# Shaping a nanobody for a Roadblock/LAMTOR2 domain

How do you cover a greasy patch when it is ringed by charges that would rather stay in water? That was the problem posed by a largely helical face of a Roadblock/LAMTOR2 domain-containing protein from unclassified Theionarchaea. Every structure and outcome here came from computation, with nothing measured at the bench.

The target: MDLEEVNQTLNELRESVHGVRGSFLAKKDSVITEDQCSSEYISSTLFFLVDQIRNSSKDVTSLVFQAEDRFTAFVFEDYILGVVSEGSTNVPFLGLLAGRVLREFNGHL

The starting nanobody: QLQLVESGGGLVQAGGSMRLSCAASRNIRIVEAGWHRQAPGKQRELVAKILLAMTSYADSVKGRFTISRDNTKNTVYLQMNSLKVEDTAVYYCAALLQYGLPDYWGQGTQVTVSS

Structure prediction before any mutation:
């Protein structure tokens, strides 16, 4: 799987889930690619939080932050898929799809 | 009722080509789809999958089969080239649709490759 396929996948995620405005994929604290989303500083902060939670022997699959927009970070292995969306976005469907996408990235990146 | 409708199967000579189609019966985007096949007496196996822009293939069909999606028609295709007798099977489409609906399965289409 190459970087263009990853970027196109983020594009189609935005088009397939109502209210998604943008997303980014990071591995650990390094951003792999972005779709209509600036991930500067956020990915390293998110990875730090995930590490802290895992250091307490707990698993984490997602983090949700609500401000003017909703930001959801989906976590699988060393990958974080960050998604910026409207408050009306169907989070359960987004989560189902994000989980499937992350498993594919992990198997092929 | 929402259904997946498979079409395009039939009889083909070895070395030939065939295209299968899988369409949602309503105007709902397919976000993930897989083509599975089952030969008589064998277990059903996944041969091709598309998830958004990502594609994957079973080793037995790599380089011969291509999965694709047309979002304007809510249809997924399986282009099968260089067909072999061992590709003979009933082919099933399974799909995850937009809005979080459960995975759906088609009723299957027979592909028969004759030598």
């Amino acid at each position: 799987m190459d970087l263009e396929e990853v970027n196109q996948t983020l594009n189609e995620l935005r088009e397939s889930v109502h209210g998604v405005r943008g997303s980014f994929l990071a591995k650990k604290d390094s951003v792999i690619t972005e779709d209509q989303c600036s991930s500067e500083y956020i990915s390293s902060t998110l990875f730090f939080l995930v590490d802290q939670i895992r250091n307490s022997s707990k698993d984490v699959t997602s983090l949700v932050f609500q401000a003017e927009d909703r930001f959801t970070a989906f976590v699988f292995e060393d990958y974080i898929l960050g998604v910026v969306s409207e408050g009306s976005t169907n989070v359960p469907f987004l989560g189902l799809l994000a989980g499937r996408v992350l498993r594919e990235f992990n198997g092929h990146l | 009722q929402l259904q997946l409708v498979e079409s395009g199967g039939g009889l083909v000579q070895a070395g030939g080509s065939m295209r299968l189609s899988c369409a949602a019966s309503r105007n709902i985007r397919i976000v993930e789809a897989g083509w599975h096949r089952q030969a008589p007496g064998k277990q059903r196996e996944l041969v091709a999958k598309i998830l958004l822009a990502m594609t994957s293939y079973a080793d037995s069909v790599k380089g011969r089969f291509t999965i694709s999606r047309d979002n304007t028609k809510n249809t997924v295709y399986l282009q099968m080239n260089s067909l072999k007798v061992e590709d003979t099977a009933v082919y099933y489409c399974a799909a995850l649709l937009q809005y979080g609906l459960p995975d759906y399965w088609g009723q299957g289409t027979q592909v028969t490759v004759s030598s």

Numbering runs sequentially along each chain, with no antibody scheme. At the outset, the binder's Val31 in CDR1 lay against target Phe93 and Leu97, while Leu51, Leu52 and Met54 in CDR2 spread across the helices. Binder Glu32 and Asp103 formed salt bridges with target Arg100. Each step modified the best design up to that point, the working design.

## Leu51Asn and Leu97Ser

The first step combined Leu51Asn with Leu97Ser, and predicted binding was much weaker. Binder Leu51 had rested against target Arg100 and Val101, whereas binder Leu97 had only grazed target Phe93. The variant could not be placed reliably. Losing nonpolar contact at position 51 was a plausible cause, though the substitutions were not separated.

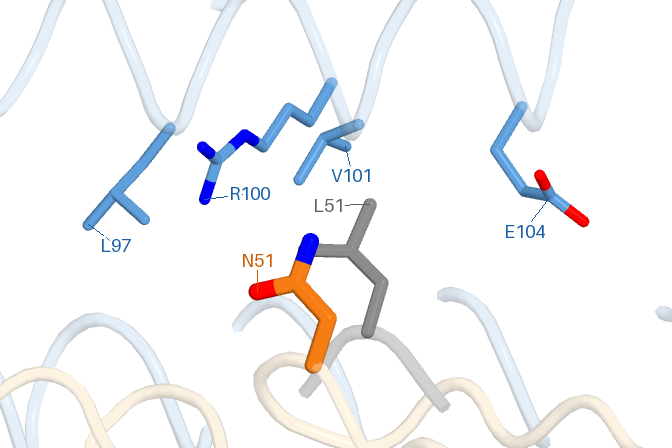
Leu51Asn, with the old side chain in gray, the new in orange, and target Leu97, Arg100, Val101 and Glu104 in blue. Only one of the repeated predictions is pictured each time, with dashes for its possible hydrogen bonds; the discussion ignores those that don't recur across predictions.

## Val31Leu and Ala53Tyr

With Val31Leu and Ala53Tyr, the modelled interaction got weaker. The new leucine kept target Phe93 but traded target Leu97 for Ser16. The tyrosine reached target Glu5 and hydrogen-bonded to Gln8. Those polar additions perhaps failed to repay a poorer hydrophobic fit, and the starting sequence remained the working design.

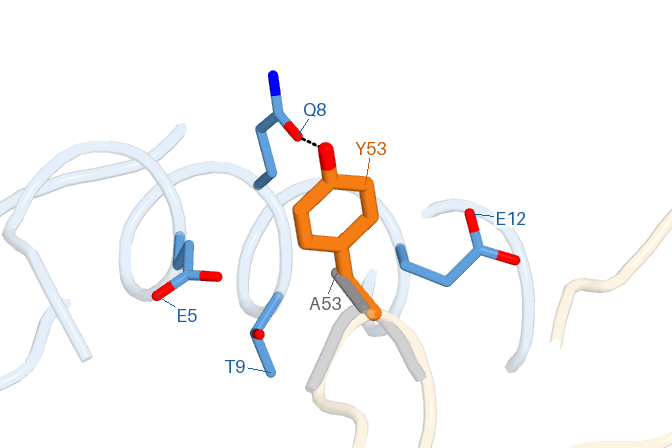
Ala53Tyr beside target Glu5, Gln8, Thr9 and Glu12.

## Leu97Pro and Gly100Glu

Leu97Pro and Gly100Glu, both in CDR3, were together predicted to be beneficial. Neither position did more than brush the target, before or after. Their neighbours gained, however: binder Leu96 met target Phe93, and binder Tyr99 contacted target Asn90 and hydrogen-bonded to the His18 backbone. Adding proline and removing glycine both restrict a backbone, so the loop may have settled into a more suitable shape. Both substitutions entered the working design.

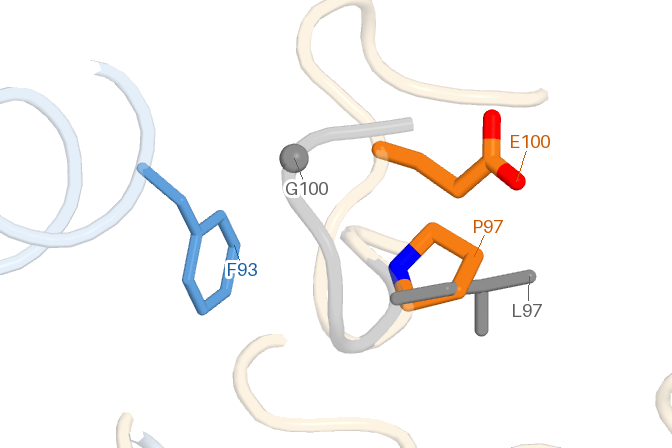
Leu97Pro and Gly100Glu near target Phe93.

## Glu32Trp and Leu96Glu

Next came Glu32Trp with Leu96Glu, predicted to be strongly deleterious. Tryptophan still touched target Arg100 but could not keep the salt bridge. The new glutamate supplied one, while giving up the leucine's contacts with target Phe93 and Leu96, and binder Tyr99 lost its bond to target His18. Relocating the charge apparently did not cover these losses.

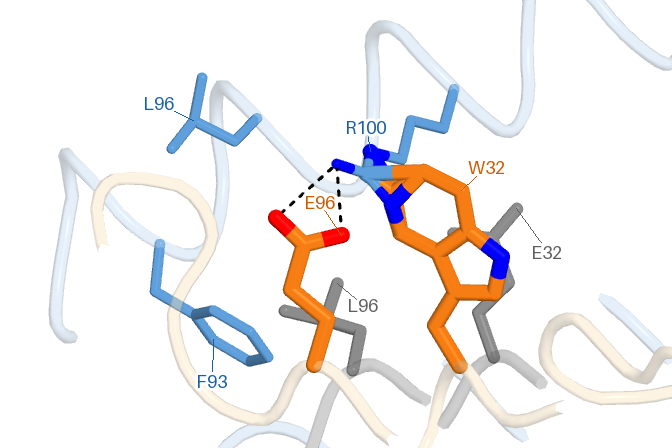
Glu32Trp and Leu96Glu with target Phe93, Leu96 and Arg100.

## Leu52Arg and Leu96Phe

Pairing Leu52Arg with Leu96Phe made predicted binding far weaker. Binder Leu52 had nestled among target Thr9, Glu12, Leu13 and Leu97, and binder Leu96 against target Phe93, Leu96 and Arg100. No dependable arrangement emerged afterwards, so a buried charge or an oversized ring could only be suspected.

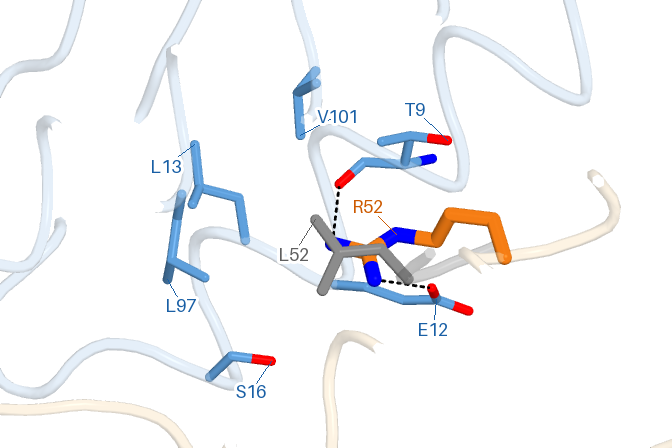
Leu52Arg among target Thr9, Glu12, Leu13 and Leu97.

## Leu51Trp and Leu52Asn

After Leu51Trp and Leu52Asn, the modelled interaction got much weaker. The two leucines had together covered target Leu13, Leu97 and Val101, and their replacements left the binder's position uncertain. This stretch seemed to prefer medium-sized aliphatic side chains, though either substitution could have been responsible.

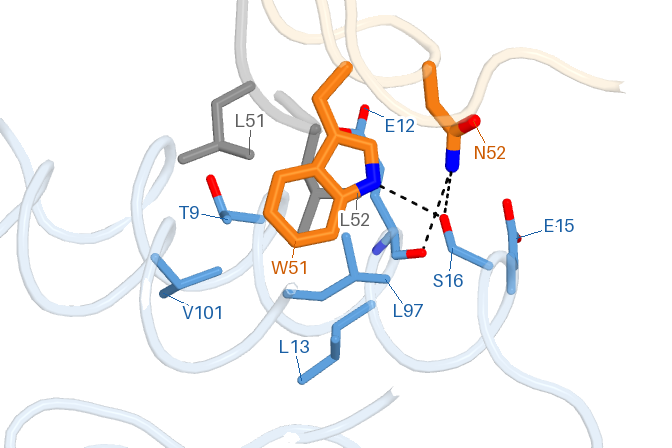
Leu51Trp and Leu52Asn with target Thr9, Glu12, Leu13, Leu97 and Val101.

## Tyr99Thr

Tyr99Thr alone was predicted to be deleterious. Tyrosine had bonded to the target's His18 backbone and leaned on Asn90 and Phe93. Threonine, presumably too short for that job, merely skimmed Phe93. Binder Leu96 also slipped away from target Phe93 and Leu96.

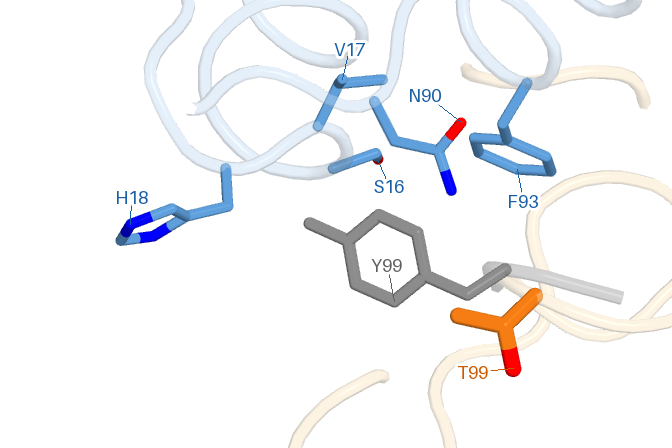
Tyr99Thr near target His18, Asn90 and Phe93.

## Pro97Ala and Tyr99Lys

Pro97Ala with Tyr99Lys gave weaker predicted binding. Alanine, like proline, only grazed target Phe93. Lysine failed to reproduce the tyrosine's contacts, and binder Gln98 lost its hydrogen bond to the target's Ser16 backbone. A looser loop or the missing ring might have contributed. The working design still carried only Leu97Pro and Gly100Glu.

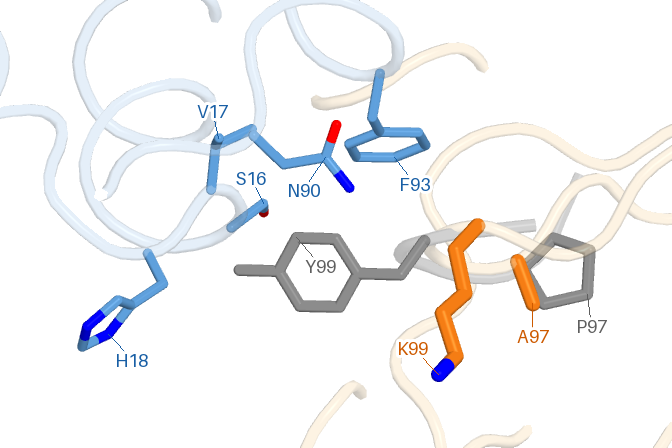
Pro97Ala and Tyr99Lys near target Ser16, His18, Asn90 and Phe93.

## Glu32Asp and Tyr99Asp

With Glu32Asp and Tyr99Asp, the modelled interaction got stronger. The shorter acid at 32 preserved the salt bridge to target Arg100. Asp99 gave up the tyrosine's contacts but used its own backbone to hydrogen-bond with target Asn90. Meanwhile, binder Leu101 settled against target Phe93 and Leu96, perhaps replacing the ring's nonpolar contribution. Both substitutions were carried forward, with their individual effects unresolved.

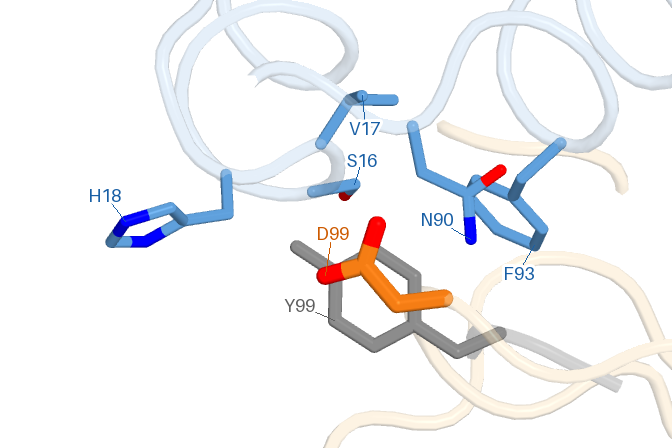
Tyr99Asp beside target His18, Asn90 and Phe93.

## Gln98Leu and Asp103Pro

Gln98Leu plus Asp103Pro was predicted to be highly deleterious. Leucine found target Val17 and Phe93 but lost the glutamine's hydrogen bond to the Ser16 backbone. Proline abolished a salt bridge to target Arg100. Extra nonpolar contact seemed a poor exchange for these polar links.

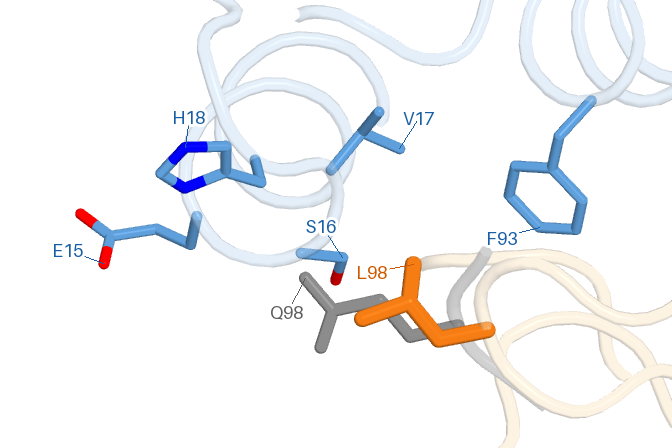
Gln98Leu with target Ser16, Val17, His18 and Phe93.

## Ser56Thr

The CDR2 substitution Ser56Thr was predicted to be neutral. Serine had scarcely reached target Glu104, whereas threonine hydrogen-bonded to it. Such a bond may gain little when water can serve equally well, and the substitution was not kept.

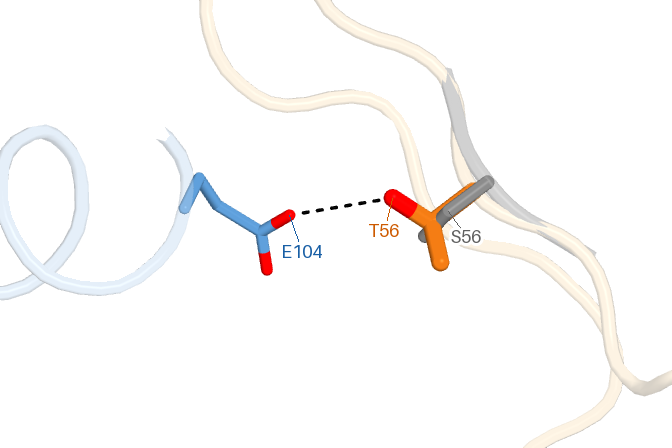
Ser56Thr beside target Glu104.

## Val31Asn and Ala53Arg

Val31Asn and Ala53Arg left predicted binding much weaker. Each added a hydrogen bond, asparagine to target Ser16 and arginine to target Gln8. But position 31 lost target Phe93, and binder Asp99 lost its bond to target Asn90. Placing an amide beside hydrophobic residues may have cost more than the new bonds returned.

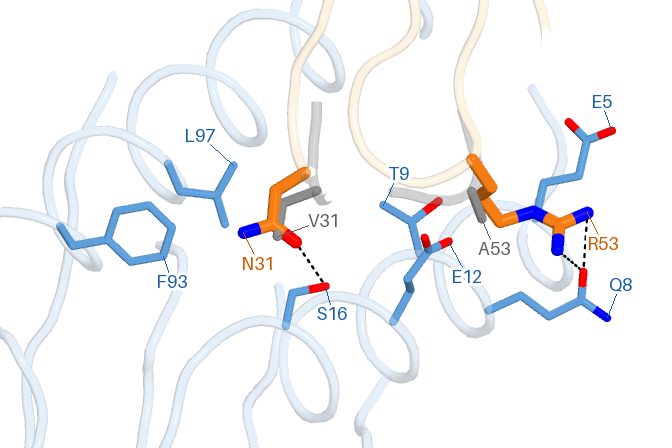
Val31Asn and Ala53Arg with target Gln8, Ser16, Phe93 and Leu97.

## Met54Asn and Asp99Tyr

When Met54Asn accompanied Asp99Tyr, the modelled interaction got weaker. The flexible methionine had spanned target Met1, Glu5, Thr9, Val101, Glu104 and Phe105. Asn54 hydrogen-bonded to Glu5 and Thr9 and kept Phe105, but lost the rest. Tyrosine recovered its earlier contacts, which suggested, without proving, that the cost lay in reduced coverage at 54.

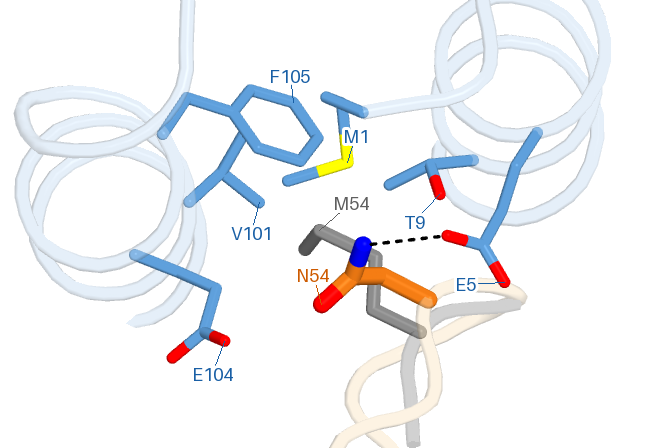
Met54Asn among target Met1, Glu5, Thr9, Val101 and Phe105.

## Leu96Lys and Glu100Lys

Two lysines, Leu96Lys and Glu100Lys, made predicted binding far weaker. Lys96 left target Phe93 and Leu96 to lie against Arg100, while Lys100 held no lasting contact. Lost hydrophobic burial and repulsion from the target's arginine were both reasonable explanations.

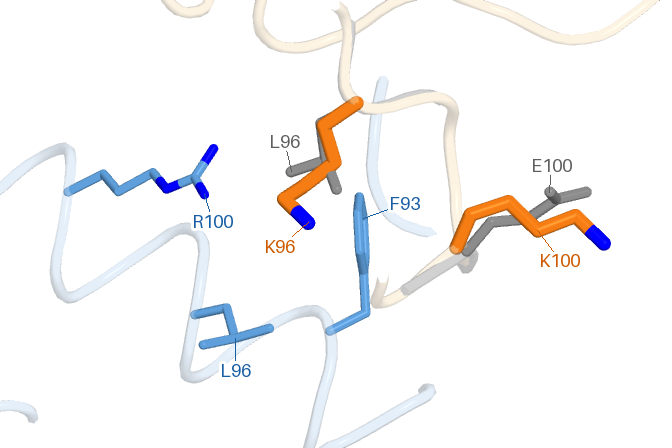
Leu96Lys and Glu100Lys with target Phe93, Leu96 and Arg100.

## Asp99Tyr and Asp103Leu

Asp99Tyr with Asp103Leu was predicted to be strongly deleterious. Tyrosine again reached target His18, Asn90 and Phe93, but leucine forfeited the salt bridge to target Arg100 and found no stable partner. The parallel with Asp103Pro pointed to that bridge, although neither substitution at 103 was made alone.

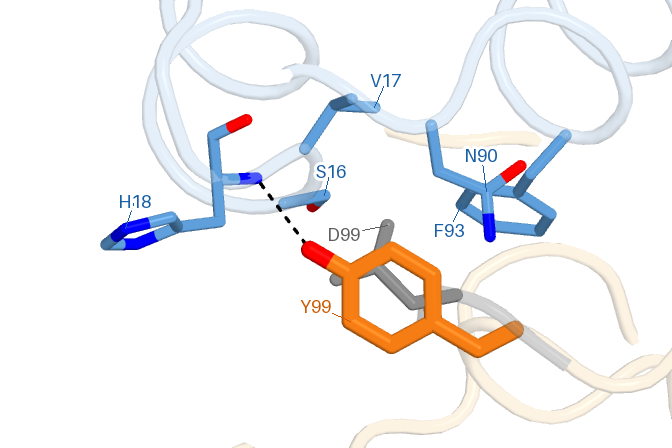
Asp99Tyr near target His18, Asn90 and Phe93.

## Asp32Glu and Leu51Val

With Asp32Glu and Leu51Val, the modelled interaction got much weaker. Glutamate retained the salt bridge to target Arg100, while valine kept target Val101 but exchanged Arg100 for Glu104. Leucine's longer reach may have mattered, yet these modest shifts did not explain so large an effect. The working design remained the one from the Glu32Asp and Tyr99Asp step.

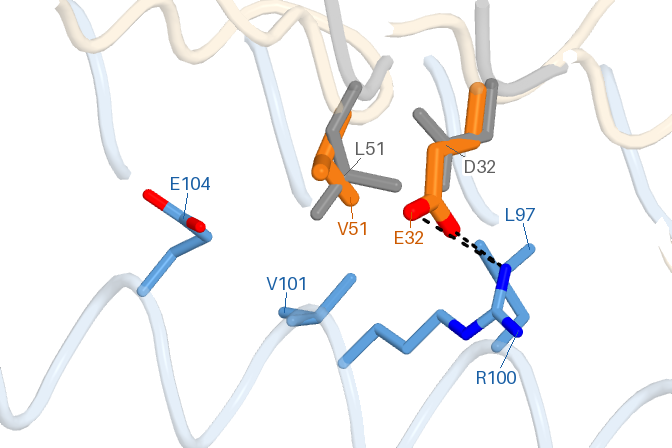
Asp32Glu and Leu51Val with target Arg100, Val101 and Glu104.

## Pro102His

Pro102His made predicted binding stronger. Neither residue had a persistent contact with the target, so the effect was probably indirect, through the shape of CDR3. Binder Leu96 regained target Arg100, binder Gln98 met target Phe93, and binder Asp99 now bonded to target Asn90 through its side chain, although binder Leu101 lost target Leu96. His102 joined the working design.

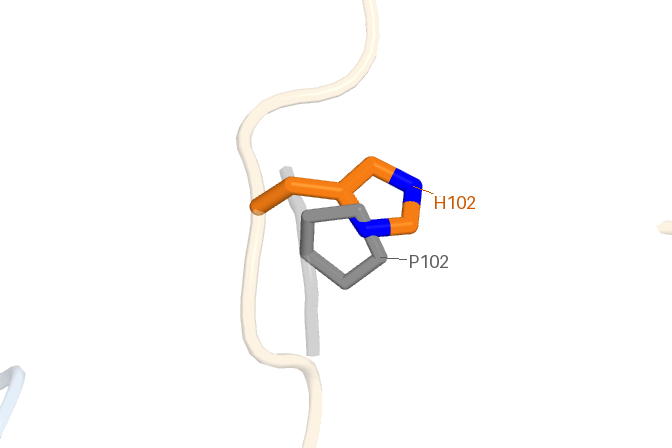
Pro102His, with no target residue near enough to be drawn.

## Leu101Asp

Leu101Asp left predicted binding essentially unchanged. Leucine had lain against target Pro92 and Phe93, whereas aspartate only brushed target Leu96. The contacts did not explain this tolerance, and the working design kept its leucine.

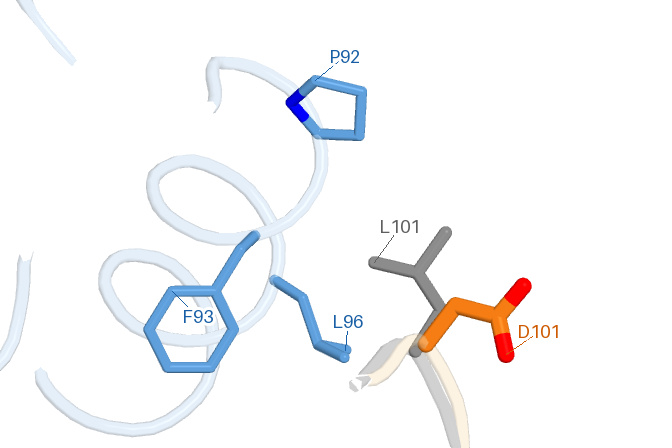
Leu101Asp near target Pro92, Phe93 and Leu96.

## What this target wanted

The best design overall carried Glu32Asp, Leu97Pro, Tyr99Asp, Gly100Glu and Pro102His. Its interface was modelled with confidence, and its predicted binding was much stronger than at the start.

Its sequence: QLQLVESGGGLVQAGGSMRLSCAASRNIRIVDAGWHRQAPGKQRELVAKILLAMTSYADSVKGRFTISRDNTKNTVYLQMNSLKVEDTAVYYCAALPQDELHDYWGQGTQVTVSS

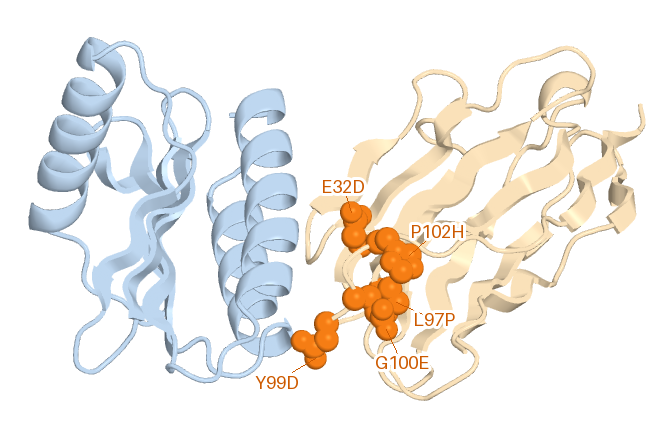
The final complex, with the target pale blue, the binder pale orange and side chains that differ from the start as orange spheres.

The predictions favored medium-sized nonpolar side chains at the centre: binder Val31 and Leu96 around target Phe93, and binder Leu51, Leu52 and Met54 across target Leu13, Leu97, Val101 and Phe105. Around these, they favored acids at binder positions 32 and 103 facing target Arg100, and hydrogen bonds from binder Gln98 and Asp99 to target Ser16, His18 and Asn90. Binder Lys49 and Arg69 paired with target Glu104 and Glu12 but were never varied.

Because most substitutions came in pairs, these assignments remained inferences. The predictions argued against polar, charged or bulky replacements in the hydrophobic centre, against removing acids or adding lysines near target Arg100, and against trading nonpolar fit for extra hydrogen bonds. They favored preserving that centre while adjusting CDR3, including positions that hardly met the target at all.